Minibinder variants against bacterial aspartate 1-decarboxylase

This site on bacterial aspartate 1-decarboxylase posed a problem of mixed chemistry. Acidic and basic side chains shared the surface with an asparagine and several hydrophobic residues, so a binder had to cover nonpolar groups while compensating polar ones for the water they lost. All structures and effects on binding described here came from computational prediction and, though presumably reasonable guesses, were never measured.

Target sequence: MLRKVLRSKIHRATITQCDLHYVGSITIDADLLHEVDIRPNETVWIYDIDNGARLETYVIRGKAGSGIIGINGAAARLVEKGHQVIIASYGLINDVAADLDNHVAKVVICDAENKVEQRLTYDSLIDVAEDAAV

Starting binder, 92 residues: GQLERRLAQLLRDHQASLALAAARLASQLAEVDDWEQRNIDANGGGHRPEIEAKAEAERQNIRDRYALRVRIHNERYEQAVPNAYEDHARNN

The starting binder met the target with two helices. Helix 1 ran past target Asn102, Val104, Lys106, Arg119 and Glu35. Helix 2 covered target Leu125 and Ile126 and formed salt bridges with Asp101, Asp123 and Asp127. Each variant was made from the running best, initially this design, and compared with it.

Relative to the running best, Q60E with R69K was predicted to bind about the same. On binder helix 2, Arg69 had hydrogen-bonded to target Asn102 and the Asp101 backbone, paired with Asp123 and rested against Leu125. Lys69 lost the hydrogen bonds but retained the rest and reached target Ile126. Binder Ser17 gained a backbone hydrogen bond to target Asn102, perhaps in compensation, while position 60 had no lasting contact in either form. Neither edit was kept.

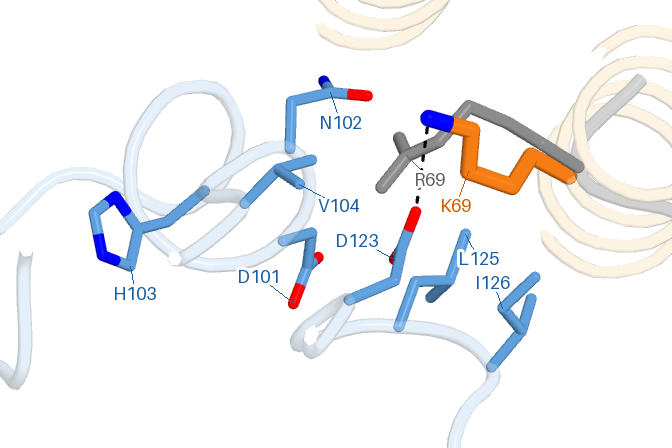
R69K beside target Asp101, Asn102, Asp123 and Leu125, with the old side chain in gray, the new one in orange and target residues in blue. These views use one predicted model apiece and draw its polar contacts as dashes; the text follows the consensus of the predictions, so the two can differ.

N39D with R69K rendered the binder far more potent in the prediction. On binder helix 1, Asn39 had made no steady contact, whereas Asp39 formed a salt bridge with target Arg119, despite lying near the negative Glu35. Lys69 behaved as before. Since the previous variant also carried R69K and only tied, the new salt bridge was the likelier cause, although N39D was not tried alone. Both edits were carried forward.

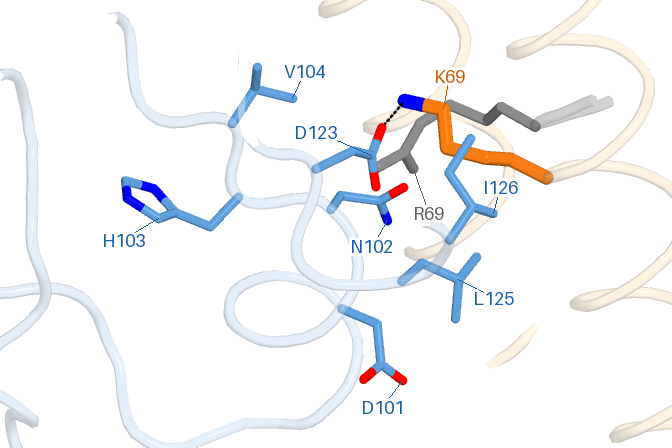
R69K among target Asp101, Asn102, Asp123, Leu125 and Ile126.

In this binder, L20G boosted predicted binding. Leu20 on binder helix 1 had lain against target Ala98, Asp99 and Asn102, while Gly20 only grazed Asn102. A leucine pressed against mostly polar groups can shield them from water without offering hydrogen bonds, so its removal may have relieved that cost or simple crowding. The edit was kept.

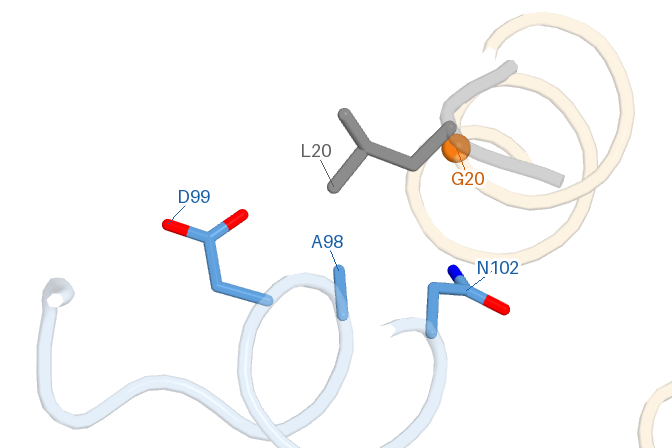
L20G with target Ala98, Asp99 and Asn102.

Against the running best, the H73Y variant won on computed affinity. His73 on binder helix 2 had hydrogen-bonded to target Asn102 and touched Leu125. Tyr73 preserved both interactions and also settled against Asp101 and Asn102, suggesting that the larger ring filled this part of the interface more completely. This became the running best.

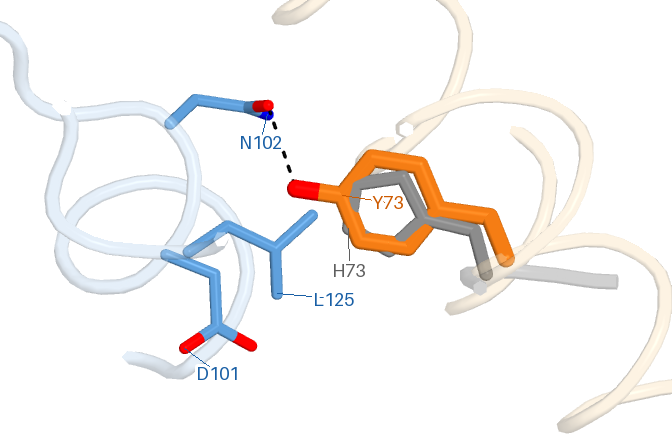
H73Y with target Asp101, Asn102 and Leu125.

With G20S, predicted binding went down. Binder Ser20 formed a hydrogen bond to target Asn102, but the backbone hydrogen bond between binder Ser17 and that residue disappeared. Binder Glu31 and Tyr73 also lost their close fit with target Lys106 and Asp101, respectively. Even a small side chain here seemed to disturb the seating of the helices, and Gly20 stayed.

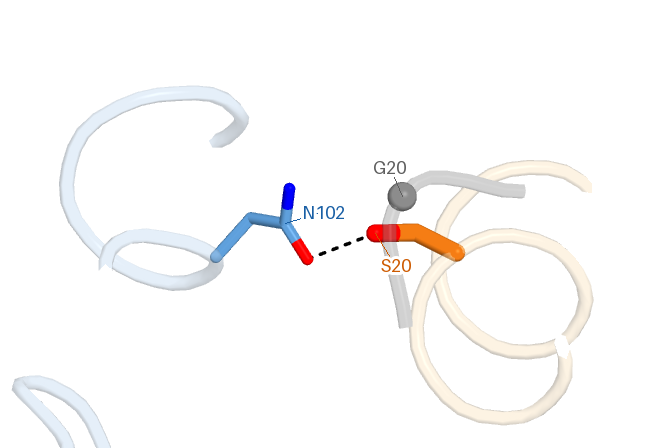
G20S next to target Asn102.

Relative to the running best, K69R with Y73H was expected to bind worse. Binder Arg69 regained its hydrogen bonds to target Asn102 and the Asp101 backbone. His73 still hydrogen-bonded to Asn102 but gave up the tyrosine's broad contact with Asp101, Asn102 and Leu125. Given the earlier result for H73Y alone, losing that contact was a plausible explanation. Both edits were dropped.

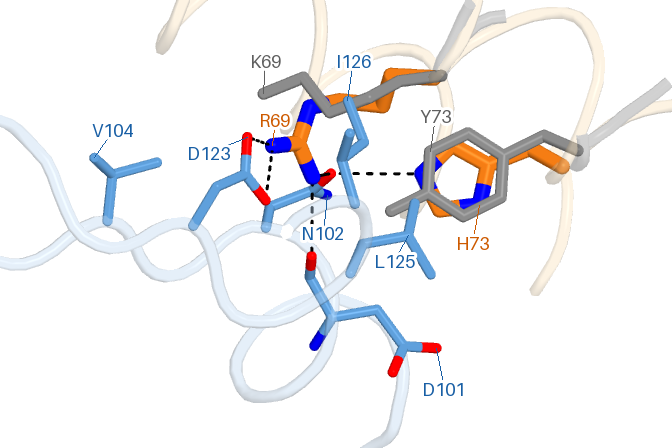
K69R and Y73H with target Asp101, Asn102, Asp123 and Leu125.

R24L with K69R made the binder more potent at binding the target, as modelled. On binder helix 1, Leu24 leaned on target Val104 as Arg24 had, but offered that nonpolar partner an uncharged side chain. Arg69 again hydrogen-bonded to target Asn102 and the Asp101 backbone, and binder Arg65 gained a salt bridge to Asp123. Either edit or both could have been responsible, and both were carried forward.

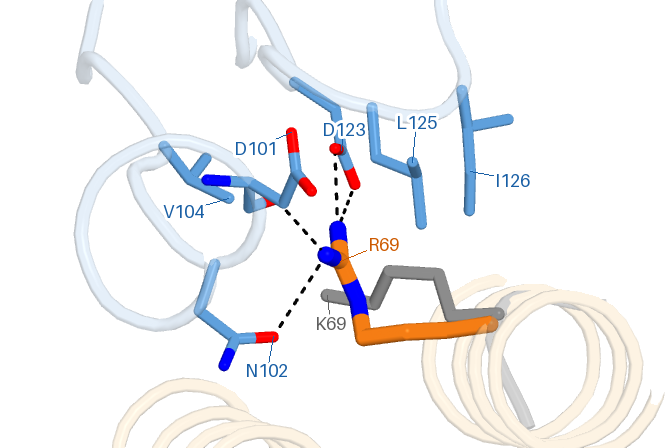
K69R with target Asp101, Asn102, Val104 and Asp123.

In this binder, A16S with A21N sharply reduced predicted binding. Before and after, these helix 1 positions only brushed target Asn102, with position 16 also near Ala98. Elsewhere, binder Arg65 lost its salt bridge to target Asp127 and Tyr73 loosened against Asn102, although binder Gln28 gained a hydrogen bond to Thr121. The local contacts did not explain so large a drop; replacing helix-favoring alanines may have contributed. The variant was set aside.

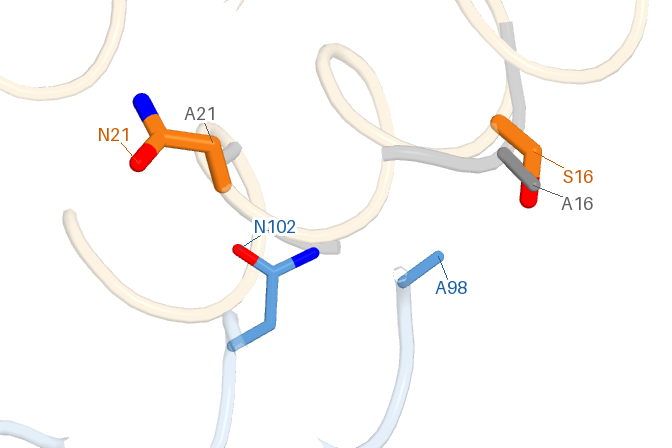
A16S and A21N near target Ala98 and Asn102.

Against the running best, the variant with L24A and I72E lost heavily on predicted affinity. Binder Ala24 no longer reached target Val104. On binder helix 2, Glu72 lay against target Leu125 as Ile72 had, putting a charge beside a hydrophobic residue, and binder Arg65 lost its pairing with Asp127. Both edits plausibly degraded nonpolar contacts, though their shares could not be separated. Neither was kept.

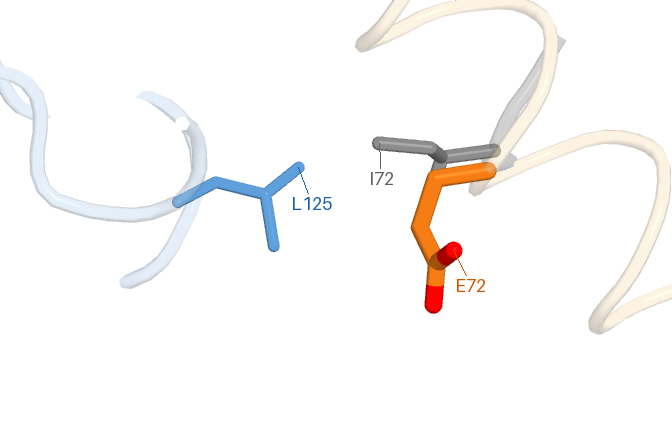
I72E beside target Leu125.

With E31N, computed binding stayed about where it was. Glu31 on binder helix 1 had formed a salt bridge with target Lys106, and Asn31 made a hydrogen bond to it instead. A neutral polar partner apparently served this lysine about as well as a charged one. The running best retained Glu31.

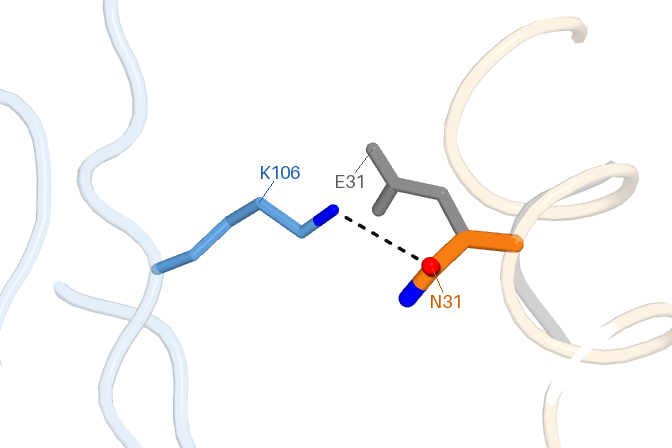
E31N beside target Lys106.

Relative to the running best, G20H with L24N was predicted to bind far worse. Binder His20 put bulk back against target Asp99 and Asn102, while Asn24 traded the leucine's contact with Val104 for a hydrogen bond to the Asn102 backbone. Crowding at one position and lost hydrophobic contact at the other could both have mattered. The pair was discarded.

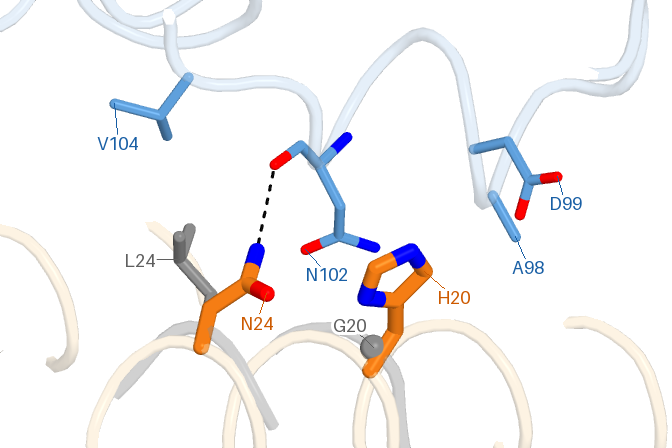
G20H and L24N with target Ala98, Asp99, Asn102 and Val104.

Y66H with Y73T left the binder less potent in the prediction. Position 66 on binder helix 2 had no steady contact with the target either way. The short Thr73 lost everything the tyrosine had done at target Asp101, Asn102 and Leu125, which was the more evident explanation, though an effect of Y66H on the binder's fold could not be excluded. The running best was unchanged.

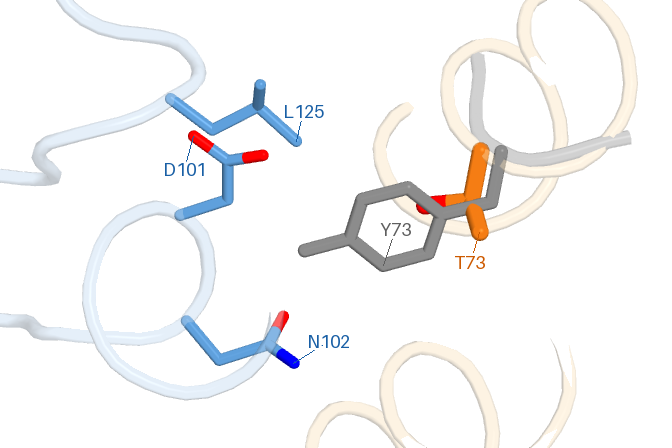
Y73T with target Asp101, Asn102 and Leu125.

In this binder, Y73F with N83D did not appreciably alter predicted binding. Binder Phe73 lacked the hydrogen bond to target Asn102 but still covered Asp101, Asn102 and Leu125, and position 83 on helix 2 engaged the target in neither form. This suggested that the ring mattered more than its hydroxyl. The edits were not carried forward.

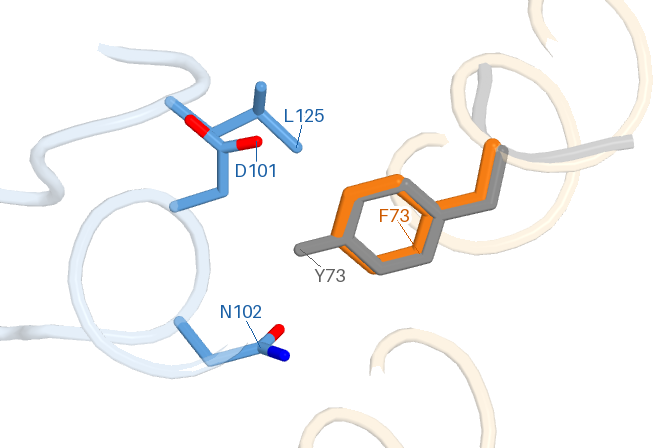
Y73F with target Asp101, Asn102 and Leu125.

Against the running best, the variant with G20M and R69K lost by a wide margin on modelled affinity. Binder Met20 pressed against target Ala98, Asp99 and Asn102, much as leucine once had. Lys69 retained its bonds to target Asn102 and Asp123 but not to the Asp101 backbone. The result fitted the cost of side chains at position 20, although the lysine may have added to it. Neither edit was kept.

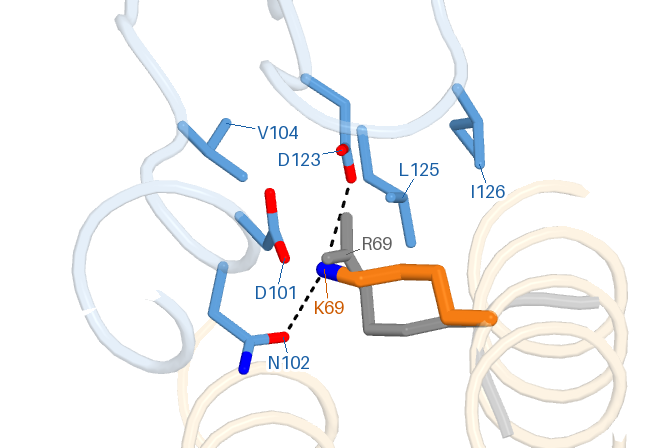
R69K with target Asp101, Asn102, Asp123 and Ile126.

With D34E and R69K, expected binding went down. Asp34 on binder helix 1 had hydrogen-bonded to target His34, which the longer Glu34 merely skimmed. Binder Lys69 held the salt bridge to target Asp123 but lost the hydrogen bonds to Asp101 and Asn102. Both edits preserved charge, so side-chain geometry probably mattered at one or both positions. Both were dropped.

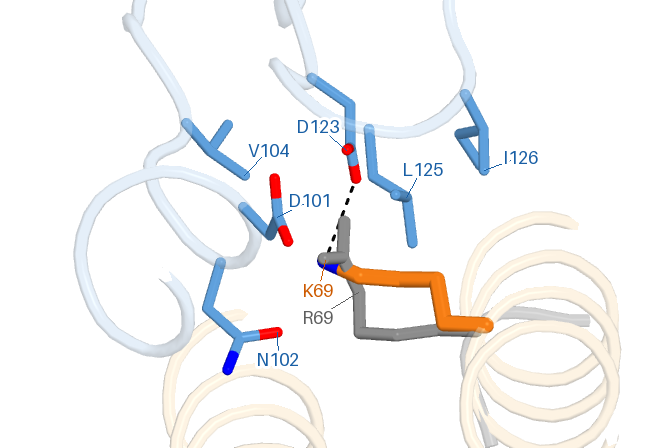
R69K beside target Asp101, Asn102, Asp123 and Leu125.

Relative to the running best, Y73F alone was predicted to bind about the same. The binder's ring again stayed against target Asp101, Asn102 and Leu125 without the hydrogen bond, and binder Arg69 gained close contact with Asn102. With no second edit involved, this was more direct evidence that the hydroxyl was dispensable. Tyr73 remained.

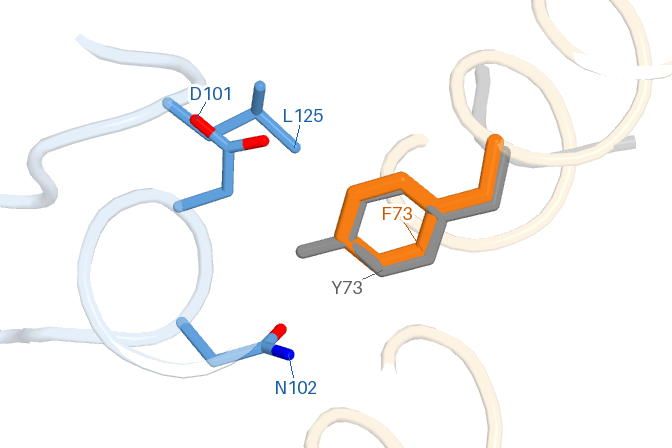
Y73F beside target Asp101, Asn102 and Leu125.

R69N rendered the binder far less potent by prediction. Binder Arg69 had linked target Asp101, Asn102 and Asp123 while lying along Leu125 and Ile126. The variant could not be placed reliably on the target, so its contacts were unknown. Asparagine presumably lacked the reach and positive charge that arginine and lysine both supplied. The edit was rejected.

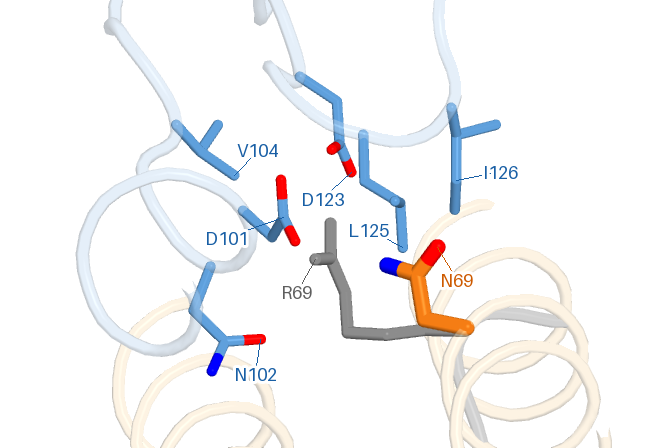
R69N, with the variant laid onto the earlier design's pose, among target Asp101, Asn102, Asp123, Leu125 and Ile126.

In this binder, A21T with Y73Q greatly reduced computed binding. Binder Thr21 gained a hydrogen bond to target Asn102. Gln73 still hydrogen-bonded to Asn102 and touched Leu125, but lacked the ring's fit against Asp101 and Asn102. The missing ring, a branched residue in helix 1, or both may have outweighed the added hydrogen bond. The variant was not kept.

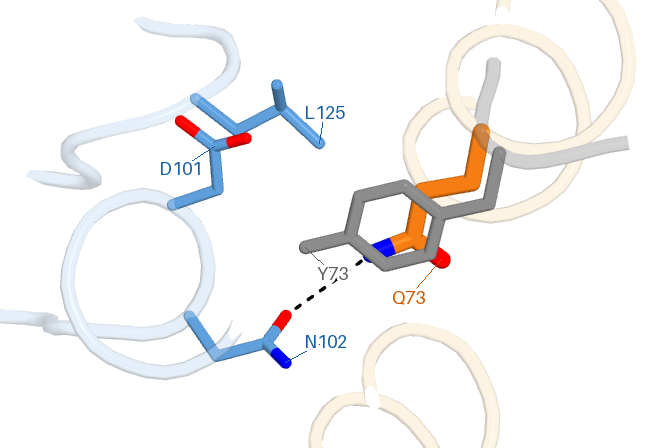
Y73Q with target Asp101, Asn102 and Leu125.

Against the running best, the variant with R38L and R76V lost on predicted affinity. Arg38 on binder helix 1 had hydrogen-bonded to target His34 and paired with Glu35, both of which Leu38 scarcely reached. On helix 2, Val76 gave up the arginine's salt bridge to target Asp101. These losses apparently outweighed any relief from removing a positive charge near target Arg119. Both arginines stayed.

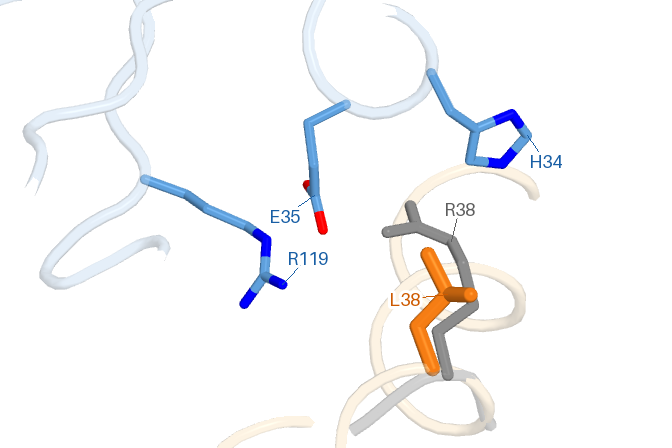
R38L with target His34, Glu35 and Arg119.

The best design overall was the one reached with R24L and K69R. It differed from the start by L20G, R24L, N39D and H73Y, position 69 having returned to arginine. Its interface was modelled with confidence, and it was predicted to bind far better than the starting binder.

Final sequence: GQLERRLAQLLRDHQASLAGAAALLASQLAEVDDWEQRDIDANGGGHRPEIEAKAEAERQNIRDRYALRVRIYNERYEQAVPNAYEDHARNN

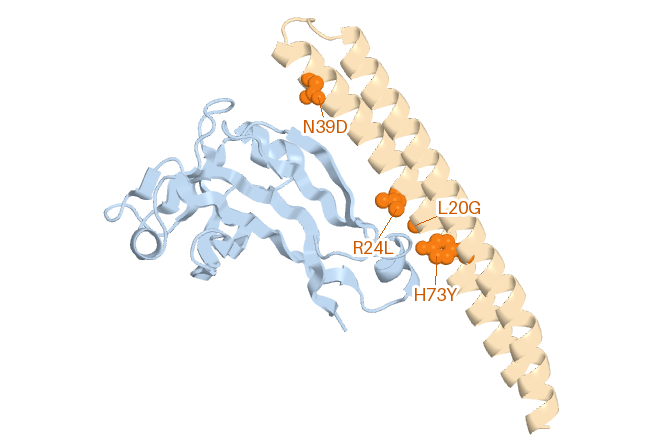
The whole final complex, with the target in pale blue, the binder in pale orange and the side chains that differ from the start as orange spheres.

On binder helix 2, the predictions favored a long, positive side chain at position 69, able to pair with target Asp123 and lie along Leu125 and Ile126. Arginine also reached the Asp101 backbone, though it was never compared with lysine by a single edit. Position 73 did best with tyrosine or phenylalanine against target Asp101, Asn102 and Leu125. On helix 1, the predictions favored glycine at position 20, and either glutamate or asparagine at position 31 opposite target Lys106. Paired edits gave less direct support to binder Asp39 opposite target Arg119, to hydrophobic Leu24 and Ile72 against target Val104 and Leu125, and to retaining binder Asp34, Arg38, Arg76 and the alanines at 16 and 21.

The predictions argued against a side chain at binder position 20, a short neutral residue at 69 and loss of the large ring at 73, and less directly against small or polar replacements at the hydrophobic contacts. A new hydrogen bond to target Asn102 was no assurance of improvement, since the variants that made one from binder position 20, 21 or 24 were all predicted to bind worse.